# Mutating a nanobody against a bacterial DUF2620 domain-containing protein

The target, a bacterial DUF2620 domain-containing protein: MRVAIGGMKKPEMEAAIKRADSTIETVITTDIGAVPMLESGEVDYYFGACESGGGAAISILIGMIGYGKCCTVAKNGGQVNPEVIQKFIKDGKIVFGMAHDSIEKAVPVLVEALINAQ

The starting nanobody, numbered sequentially along its chain: EVQLVESGGGLVQAGGSLRLSCAASGFTLSLPIVTWYRQAPGKEREWVAAITSGGRTYYADSVKGRFTISRDNSKNTVYLQMNSLKPEDTAVYYCNVYDDSPYEDSRDYWGQGTQVTVSS

Here is the predicted structure of the unmutated complex.
Amino acid sequence: MRVAIGGMKKPEMEAAIKRADSTIETVITTDIGAVPMLESGEVDYYFGACESGGGAAISILIGMIGYGKCCTVAKNGGQVNPEVIQKFIKDGKIVFGMAHDSIEKAVPVLVEALINAQ
Amino acid sequence: EVQLVESGGGLVQAGGSLRLSCAASGFTLSLPIVTWYRQAPGKEREWVAAITSGGRTYYADSVKGRFTISRDNSKNTVYLQMNSLKPEDTAVYYCNVYDDSPYEDSRDYWGQGTQVTVSS
Repeated sequence: MRVAIGGMKKPEMEAAIKRADSTIETVITTDIGAVPMLESGEVDYYFGACESGGGAAISILIGMIGYGKCCTVAKNGGQVNPEVIQKFIKDGKIVFGMAHDSIEKAVPVLVEALINAQ
Repeated sequence: EVQLVESGGGLVQAGGSLRLSCAASGFTLSLPIVTWYRQAPGKEREWVAAITSGGRTYYADSVKGRFTISRDNSKNTVYLQMNSLKPEDTAVYYCNVYDDSPYEDSRDYWGQGTQVTVSS
């Protein structure tokens, strides 16, 4: 599994992914830079953090890749719901946005759900 | 300090038009990616349209052909022209400025929103 990382707090995002599963390969990039990587299959998923989890980190990916492949998994102060994340993955979501203060809570749940769906 | 102010919302009958503005202050250069979102009561925030710094535009399927996003860099302002409005377009509309750069602090700013109400 390979994950492109964009948005805010990229080193923290990478560390959280590696703590969840050390075998996951990560590529630090940007929202625009991730598009060709996702389209070619060079990476499987994109994780991006923004200020509130309101969607800013994934906005251009929605435009360039499609609304049906993008979602937000955590907002500021919000709960991380494993069942919602599992449904997103089942529905074909590959672009995951989150609030930057939710990285530590959201990433373990998201990574576990992605592994289990393999 | 960066501030975003939406304006141009209001009450309009179905089939009418409104033009929303997102005016930015505190930037010294052209706006990066600007996105319009909307949120109806009891619903999740919905992506509507985006415009890049280079002027490329993207639209949600639900608004294609009815809404046009544009920018005026001399005024640091982005517009959303909304035509053929429907009651389902009723929402608070927010603008967002976002720039993901490996070399600079990320820029992620939101306005306070402007209400659009479309009556049948």

All structures and binding effects described here are computed, not measured.

Step 1. Y58L + S106N sends computed binding sharply down from the starting design, our first parent. In the parent, CDR2 residue Y58 lies against the target's I60, G63 and M64, and S106 in CDR3 touches its M8. The mutant has no reliable pose. Leucine may cover that nonpolar helix surface less well than a flat ring, but either mutation could be responsible.

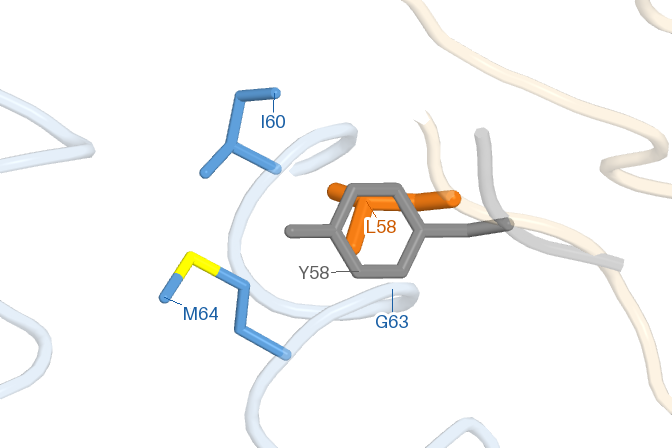
Y58L beside target I60, G63 and M64, with the old side chain gray, the new one orange and target residues blue. The close-ups each come from a single predicted structure, whose polar contacts are dashed; the text counts only contacts that most of the models share.

Step 2. T35A + P102N is predicted to weaken binding greatly. The parent's T35, in CDR1, hydrogen-bonds to target S59, while P102 in CDR3 rests on target T30. Alanine lacks the hydroxyl, and asparagine gives up proline's rigidity and nonpolar surface. Either loss might explain why the mutant cannot be placed with confidence.

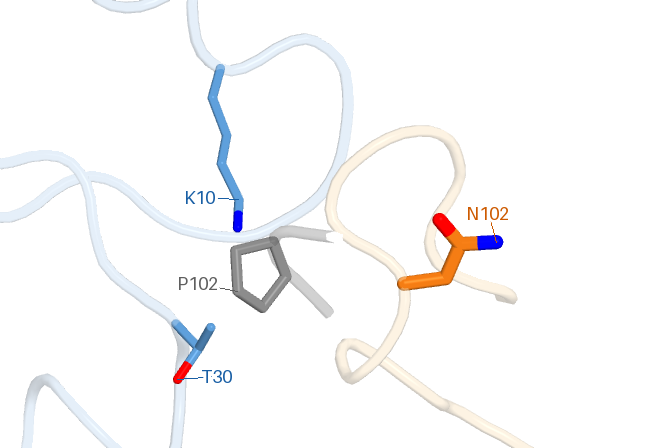
P102N near target K10 and T30, overlaid on the parent's pose.

Step 3. With Y58F + Y98R, computed binding drops steeply. The parent's Y98, in CDR3, contacts target D31, A56 and A57 and hydrogen-bonds to the backbone of target A49. No dependable pose remains. Phenylalanine keeps the ring at binder position 58, so the likelier culprit is arginine, which brings a charge to a site partly lined by alanines.

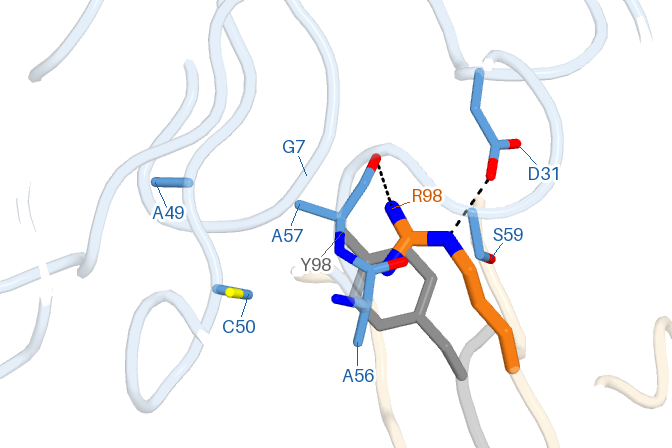
Y98R among target D31, A49, A56 and A57.

Step 4. Y98I + S106P also carries a large predicted loss of binding, and the pose is uncertain. Isoleucine is nonpolar but has neither tyrosine's reach nor its hydroxyl. Proline at binder position 106, next to target M8, removes a backbone NH and constrains the loop, so both mutations are suspects.

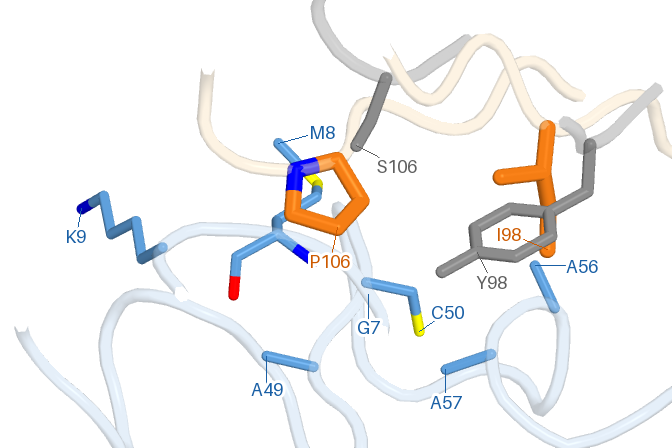
Y98I + S106P near target M8, A49, A56 and A57, overlaid on the parent's pose.

Step 5. N96L + S101Q is predicted to strengthen binding greatly, and becomes the parent. Both sites lie in CDR3. N96 only grazed target A56, whereas leucine settles against it, a sensible partner for a methyl group. S101 had little contact, but Q101 hydrogen-bonds to target K10 through its backbone. Binder Y37, D105 and D108 gain contacts with target S59, K9 and C50, respectively, while binder T35 and W47 lose hydrogen bonds to S59. The gain belongs to the pair and may partly reflect this resettling.

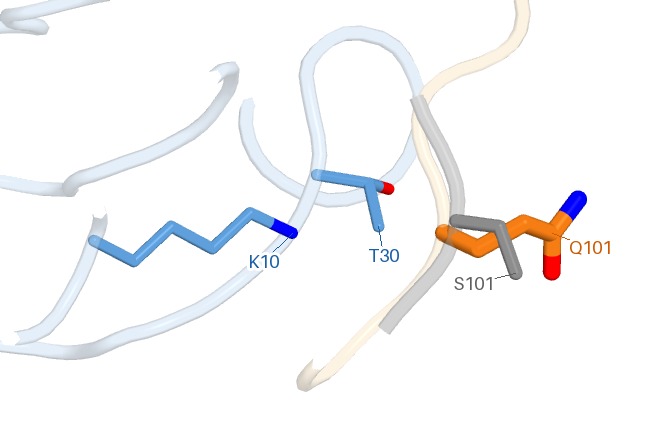
S101Q beside target K10 and T30.

Step 6. Computed binding falls far below the new parent's with Y98R + P102E. Charged side chains replace the tyrosine lying against target C50, A56 and A57 and the proline on target T30, and no trustworthy pose emerges. Arginine at binder position 98 has now fared badly with two different partners, suggesting that nearby target D31 is not enough to make a positive charge welcome.

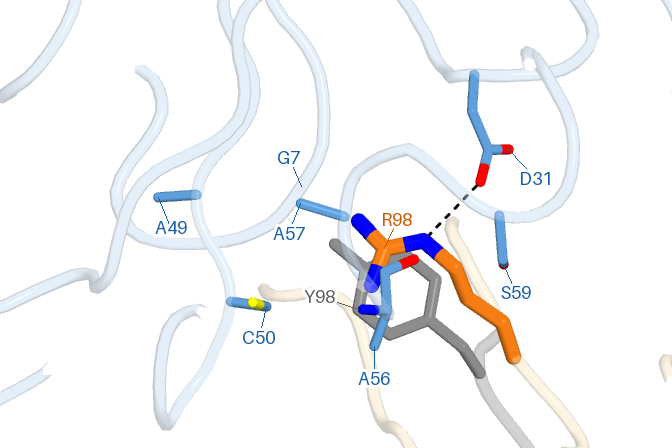
Y98R among target D31, C50, A56 and A57.

Step 7. L96V + Y98L is predicted to weaken binding substantially. Binder V96 still touches target A56, but L98 keeps only target A57, losing C50, A56 and the hydrogen bond to A49. Binder D105 also lets go of target K9. The lost contacts point mainly to position 98, where leucine seems too small to stand in for tyrosine.

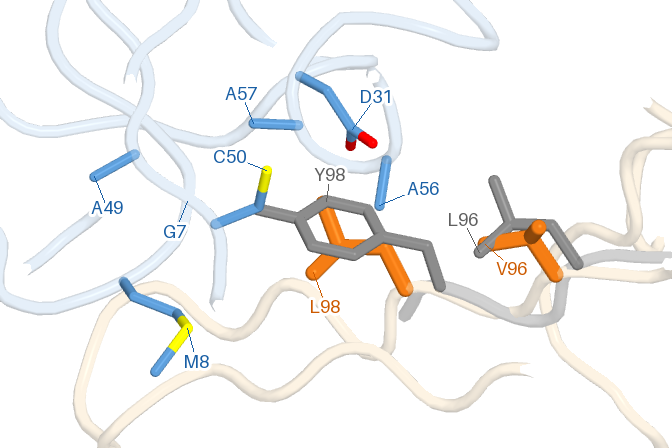
L96V + Y98L near target A49, C50, A56 and A57.

Step 8. For I33V + Y58F, computed binding goes up, and both mutations are carried forward. In CDR1, the smaller V33 keeps target I60 but no longer reaches target I32. Binder F58 covers target I60, G63 and M64 just as tyrosine did, so its hydroxyl appears dispensable. The contacts do not explain the improvement.

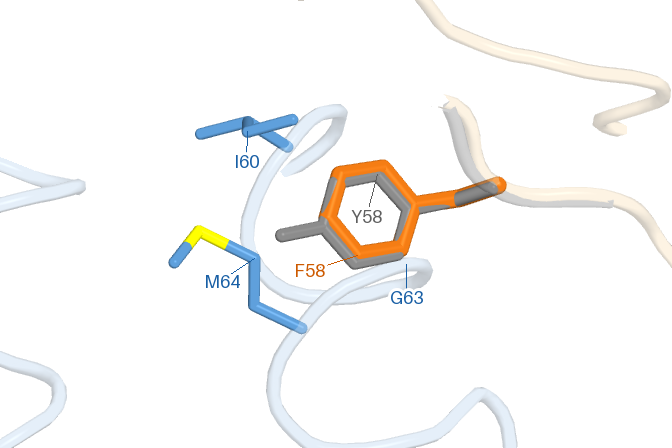
Y58F against target I60, G63 and M64.

Step 9. T52S + D100L brings computed binding down sharply and leaves the pose unresolved. The parent's D100, in CDR3, forms a salt bridge with target K10 and hydrogen-bonds to the backbone of target G7 and D31, despite the nearby negative charge of D31. Leucine's side chain can make none of these bonds, which probably matters more than the methyl removed from CDR2 residue T52 beside target I60.

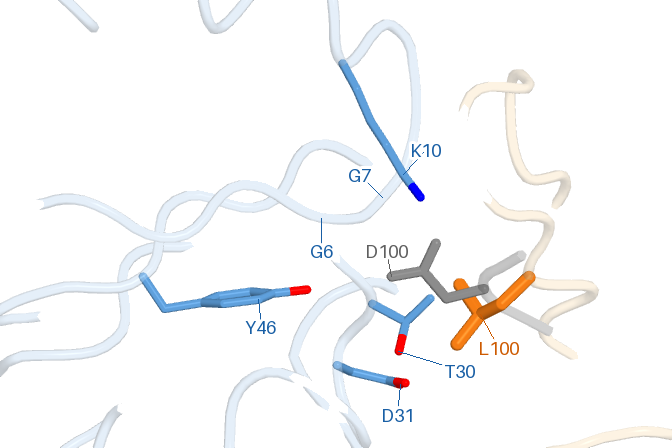
D100L among target G7, K10, T30 and D31.

Step 10. L96N + D108E is predicted to weaken binding. Back as asparagine, binder position 96 only brushes target A56 and S59. In CDR3, E108 keeps aspartate's hydrogen bond to the target E51 backbone but loses target C50, and binder Y98 trades C50 for target D31. Giving up leucine's nonpolar contact is a plausible cause, though it is not isolated here.

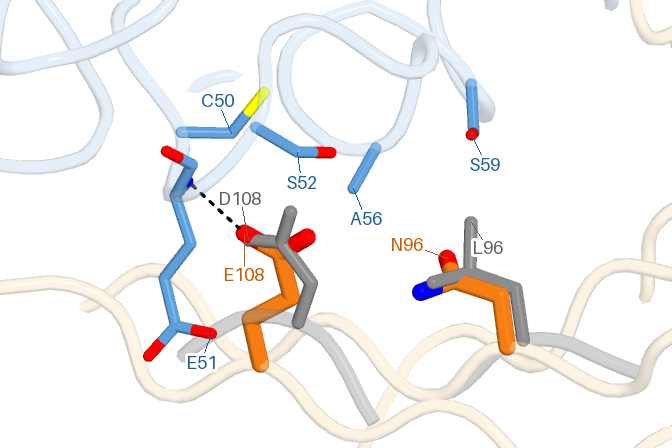
L96N + D108E near target C50, E51, A56 and S59.

Step 11. A large fall in computed binding follows T35Y + L96F. In the parent, these two residues already sit against target S59 and A56, on the face of a helix. The mutant has no convincing pose, perhaps because there is too little room for one or both aromatic rings.

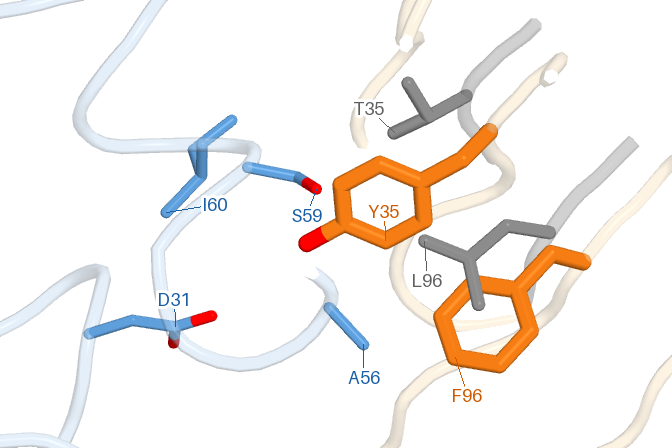
T35Y + L96F beside target A56 and S59.

Step 12. F58Y + D105Q leaves computed binding about the same, so the parent stays. Binder Y58 touches the same target residues as phenylalanine. In CDR3, Q105 gives up aspartate's hydrogen bond to the target K9 backbone and leans on target M8 instead. Both swaps seem tolerated, unless their effects cancel.

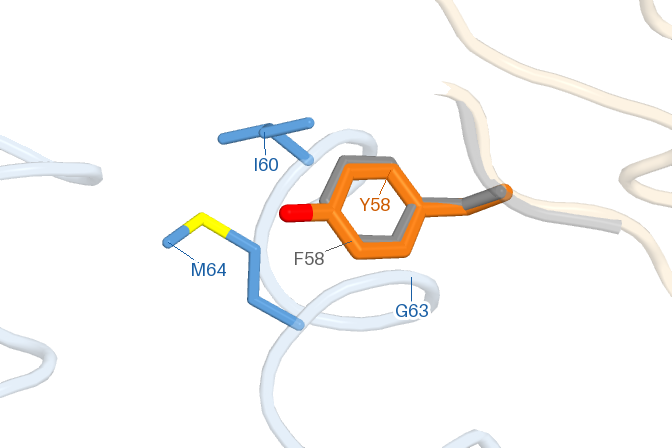
F58Y against target I60, G63 and M64.

Step 13. F58H + D108N is predicted to weaken binding markedly. Binder H58 gains a hydrogen bond to the target G63 backbone but loses target I60 and M64. Binder N108 removes a negative charge near target E51, yet loses the bond to that residue's backbone and hardly touches the target. Framework residues Y37 and W47 also lose contacts with target S59. The new bond and the relief of like charges apparently cannot repay these losses.

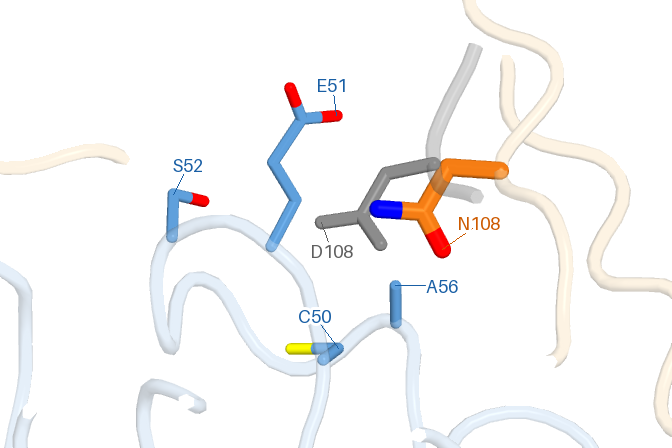
D108N near target C50, E51 and A56.

Step 14. With R107G + D108P, computed binding goes down a long way, and no pose is well supported. The parent's R107 scarcely meets target E51, while D108 bonds to its backbone and touches target C50 and A56. Proline cannot supply aspartate's carboxylate, and a glycine-proline pair may also reshape the end of CDR3.

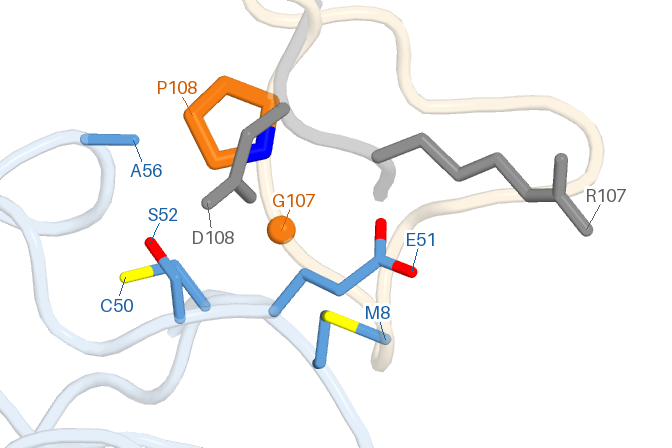
R107G + D108P near target C50, E51 and A56, overlaid on the parent's pose.

Step 15. P102V + D108E is predicted to strengthen binding, and this mutant becomes the parent. Binder V102 touches target T29 as well as T30, and its backbone hydrogen-bonds to target K10. Binder E108 holds on to the target E51 backbone, and binder S106 gains a backbone bond with target G7. Binder Y98 loses target C50 and its bond to target A49, so neither appears essential. Since D108E also featured in the decline at step 10, valine is the likelier source of the gain, perhaps by letting the loop settle differently.

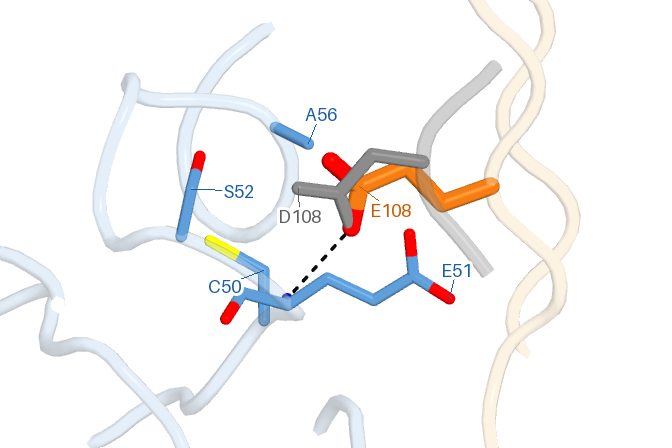
D108E beside target C50, E51 and A56.

Step 16. Computed binding goes steeply down with Y98L + Q101Y. Binder L98 retains target A56 and A57 but loses D31, while binder Y101 preserves the backbone bond to target K10. Binder T52 and V102 slip off target I60 and T30, respectively, though binder S106 gains a bond to target M8. As in step 7, leucine seems to fill tyrosine's space poorly, although Y101 may share the blame.

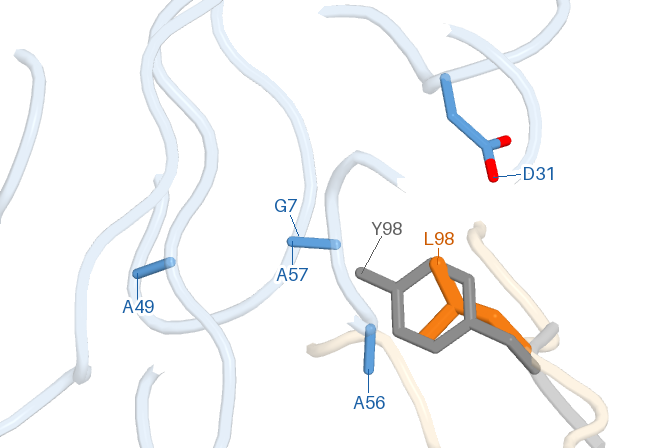
Y98L among target D31, A56 and A57.

Step 17. S106G + E108G is predicted to weaken binding severely, with no credible pose. The parent's S106 pairs with the backbone of target G7, and its E108 contacts target E51 and A56. Glycine can still make backbone bonds, but two of them remove side-chain contacts and probably make CDR3 too flexible.

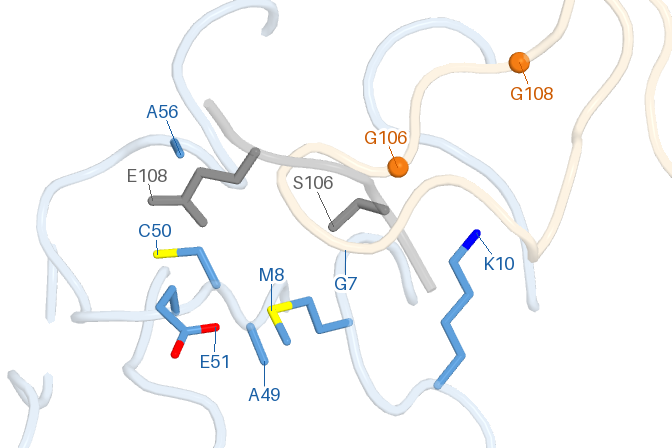
S106G + E108G near target G7, E51 and A56.

Step 18. Y98I + D100S lowers computed binding greatly, and the mutant's placement is unreliable. Isoleucine removes the ring that spans target D31, A56 and A57. Serine can hydrogen-bond, but it is shorter than aspartate and cannot form the salt bridge with target K10. Either change could unseat the loop.

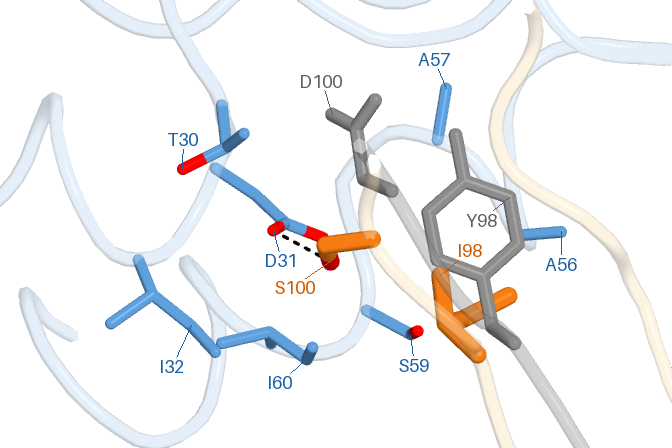
Y98I + D100S near target T30, D31, A56 and A57.

The best design is the parent from step 15, which combines I33V + Y58F + N96L + S101Q + P102V + D108E. It has a confidently modelled interface and is predicted to bind far more strongly than the starting nanobody.

Its sequence is: EVQLVESGGGLVQAGGSLRLSCAASGFTLSLPVVTWYRQAPGKEREWVAAITSGGRTFYADSVKGRFTISRDNSKNTVYLQMNSLKPEDTAVYYCLVYDDQVYEDSREYWGQGTQVTVSS

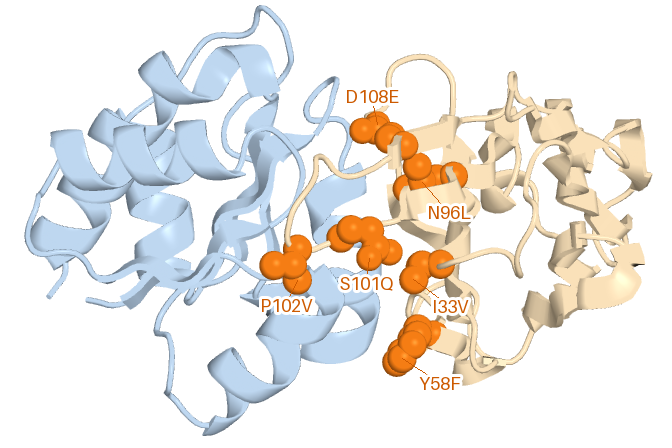
The final complex, with the target pale blue, the binder pale orange and side chains that differ from the start as orange spheres.

The predictions favor a binder that covers the target's helical surface from A56 to M64 with nonpolar side chains of suitable size. That means leucine at binder position 96, tyrosine at 98, and phenylalanine or tyrosine at 58. Compact V33, T35 and T52 surround them, while framework Y37 and W47 meet the target around S59.

Along the neighboring target loops, the predictions favor polar anchors: aspartate at binder position 100 for target K10 and nearby backbone, and aspartate or glutamate at 108 for the target E51 backbone. Binder Q101, V102 and S106 add hydrogen bonds through their own backbone, and position 105 appears more forgiving.

The changes to avoid are replacing binder Y98 or D100, putting leucine or histidine at 58, crowding 35 and 96 with rings, removing the acid at 108, and introducing glycine or proline across 106 to 108. Every mutation was tested in a pair, so these preferences for individual positions remain inferences.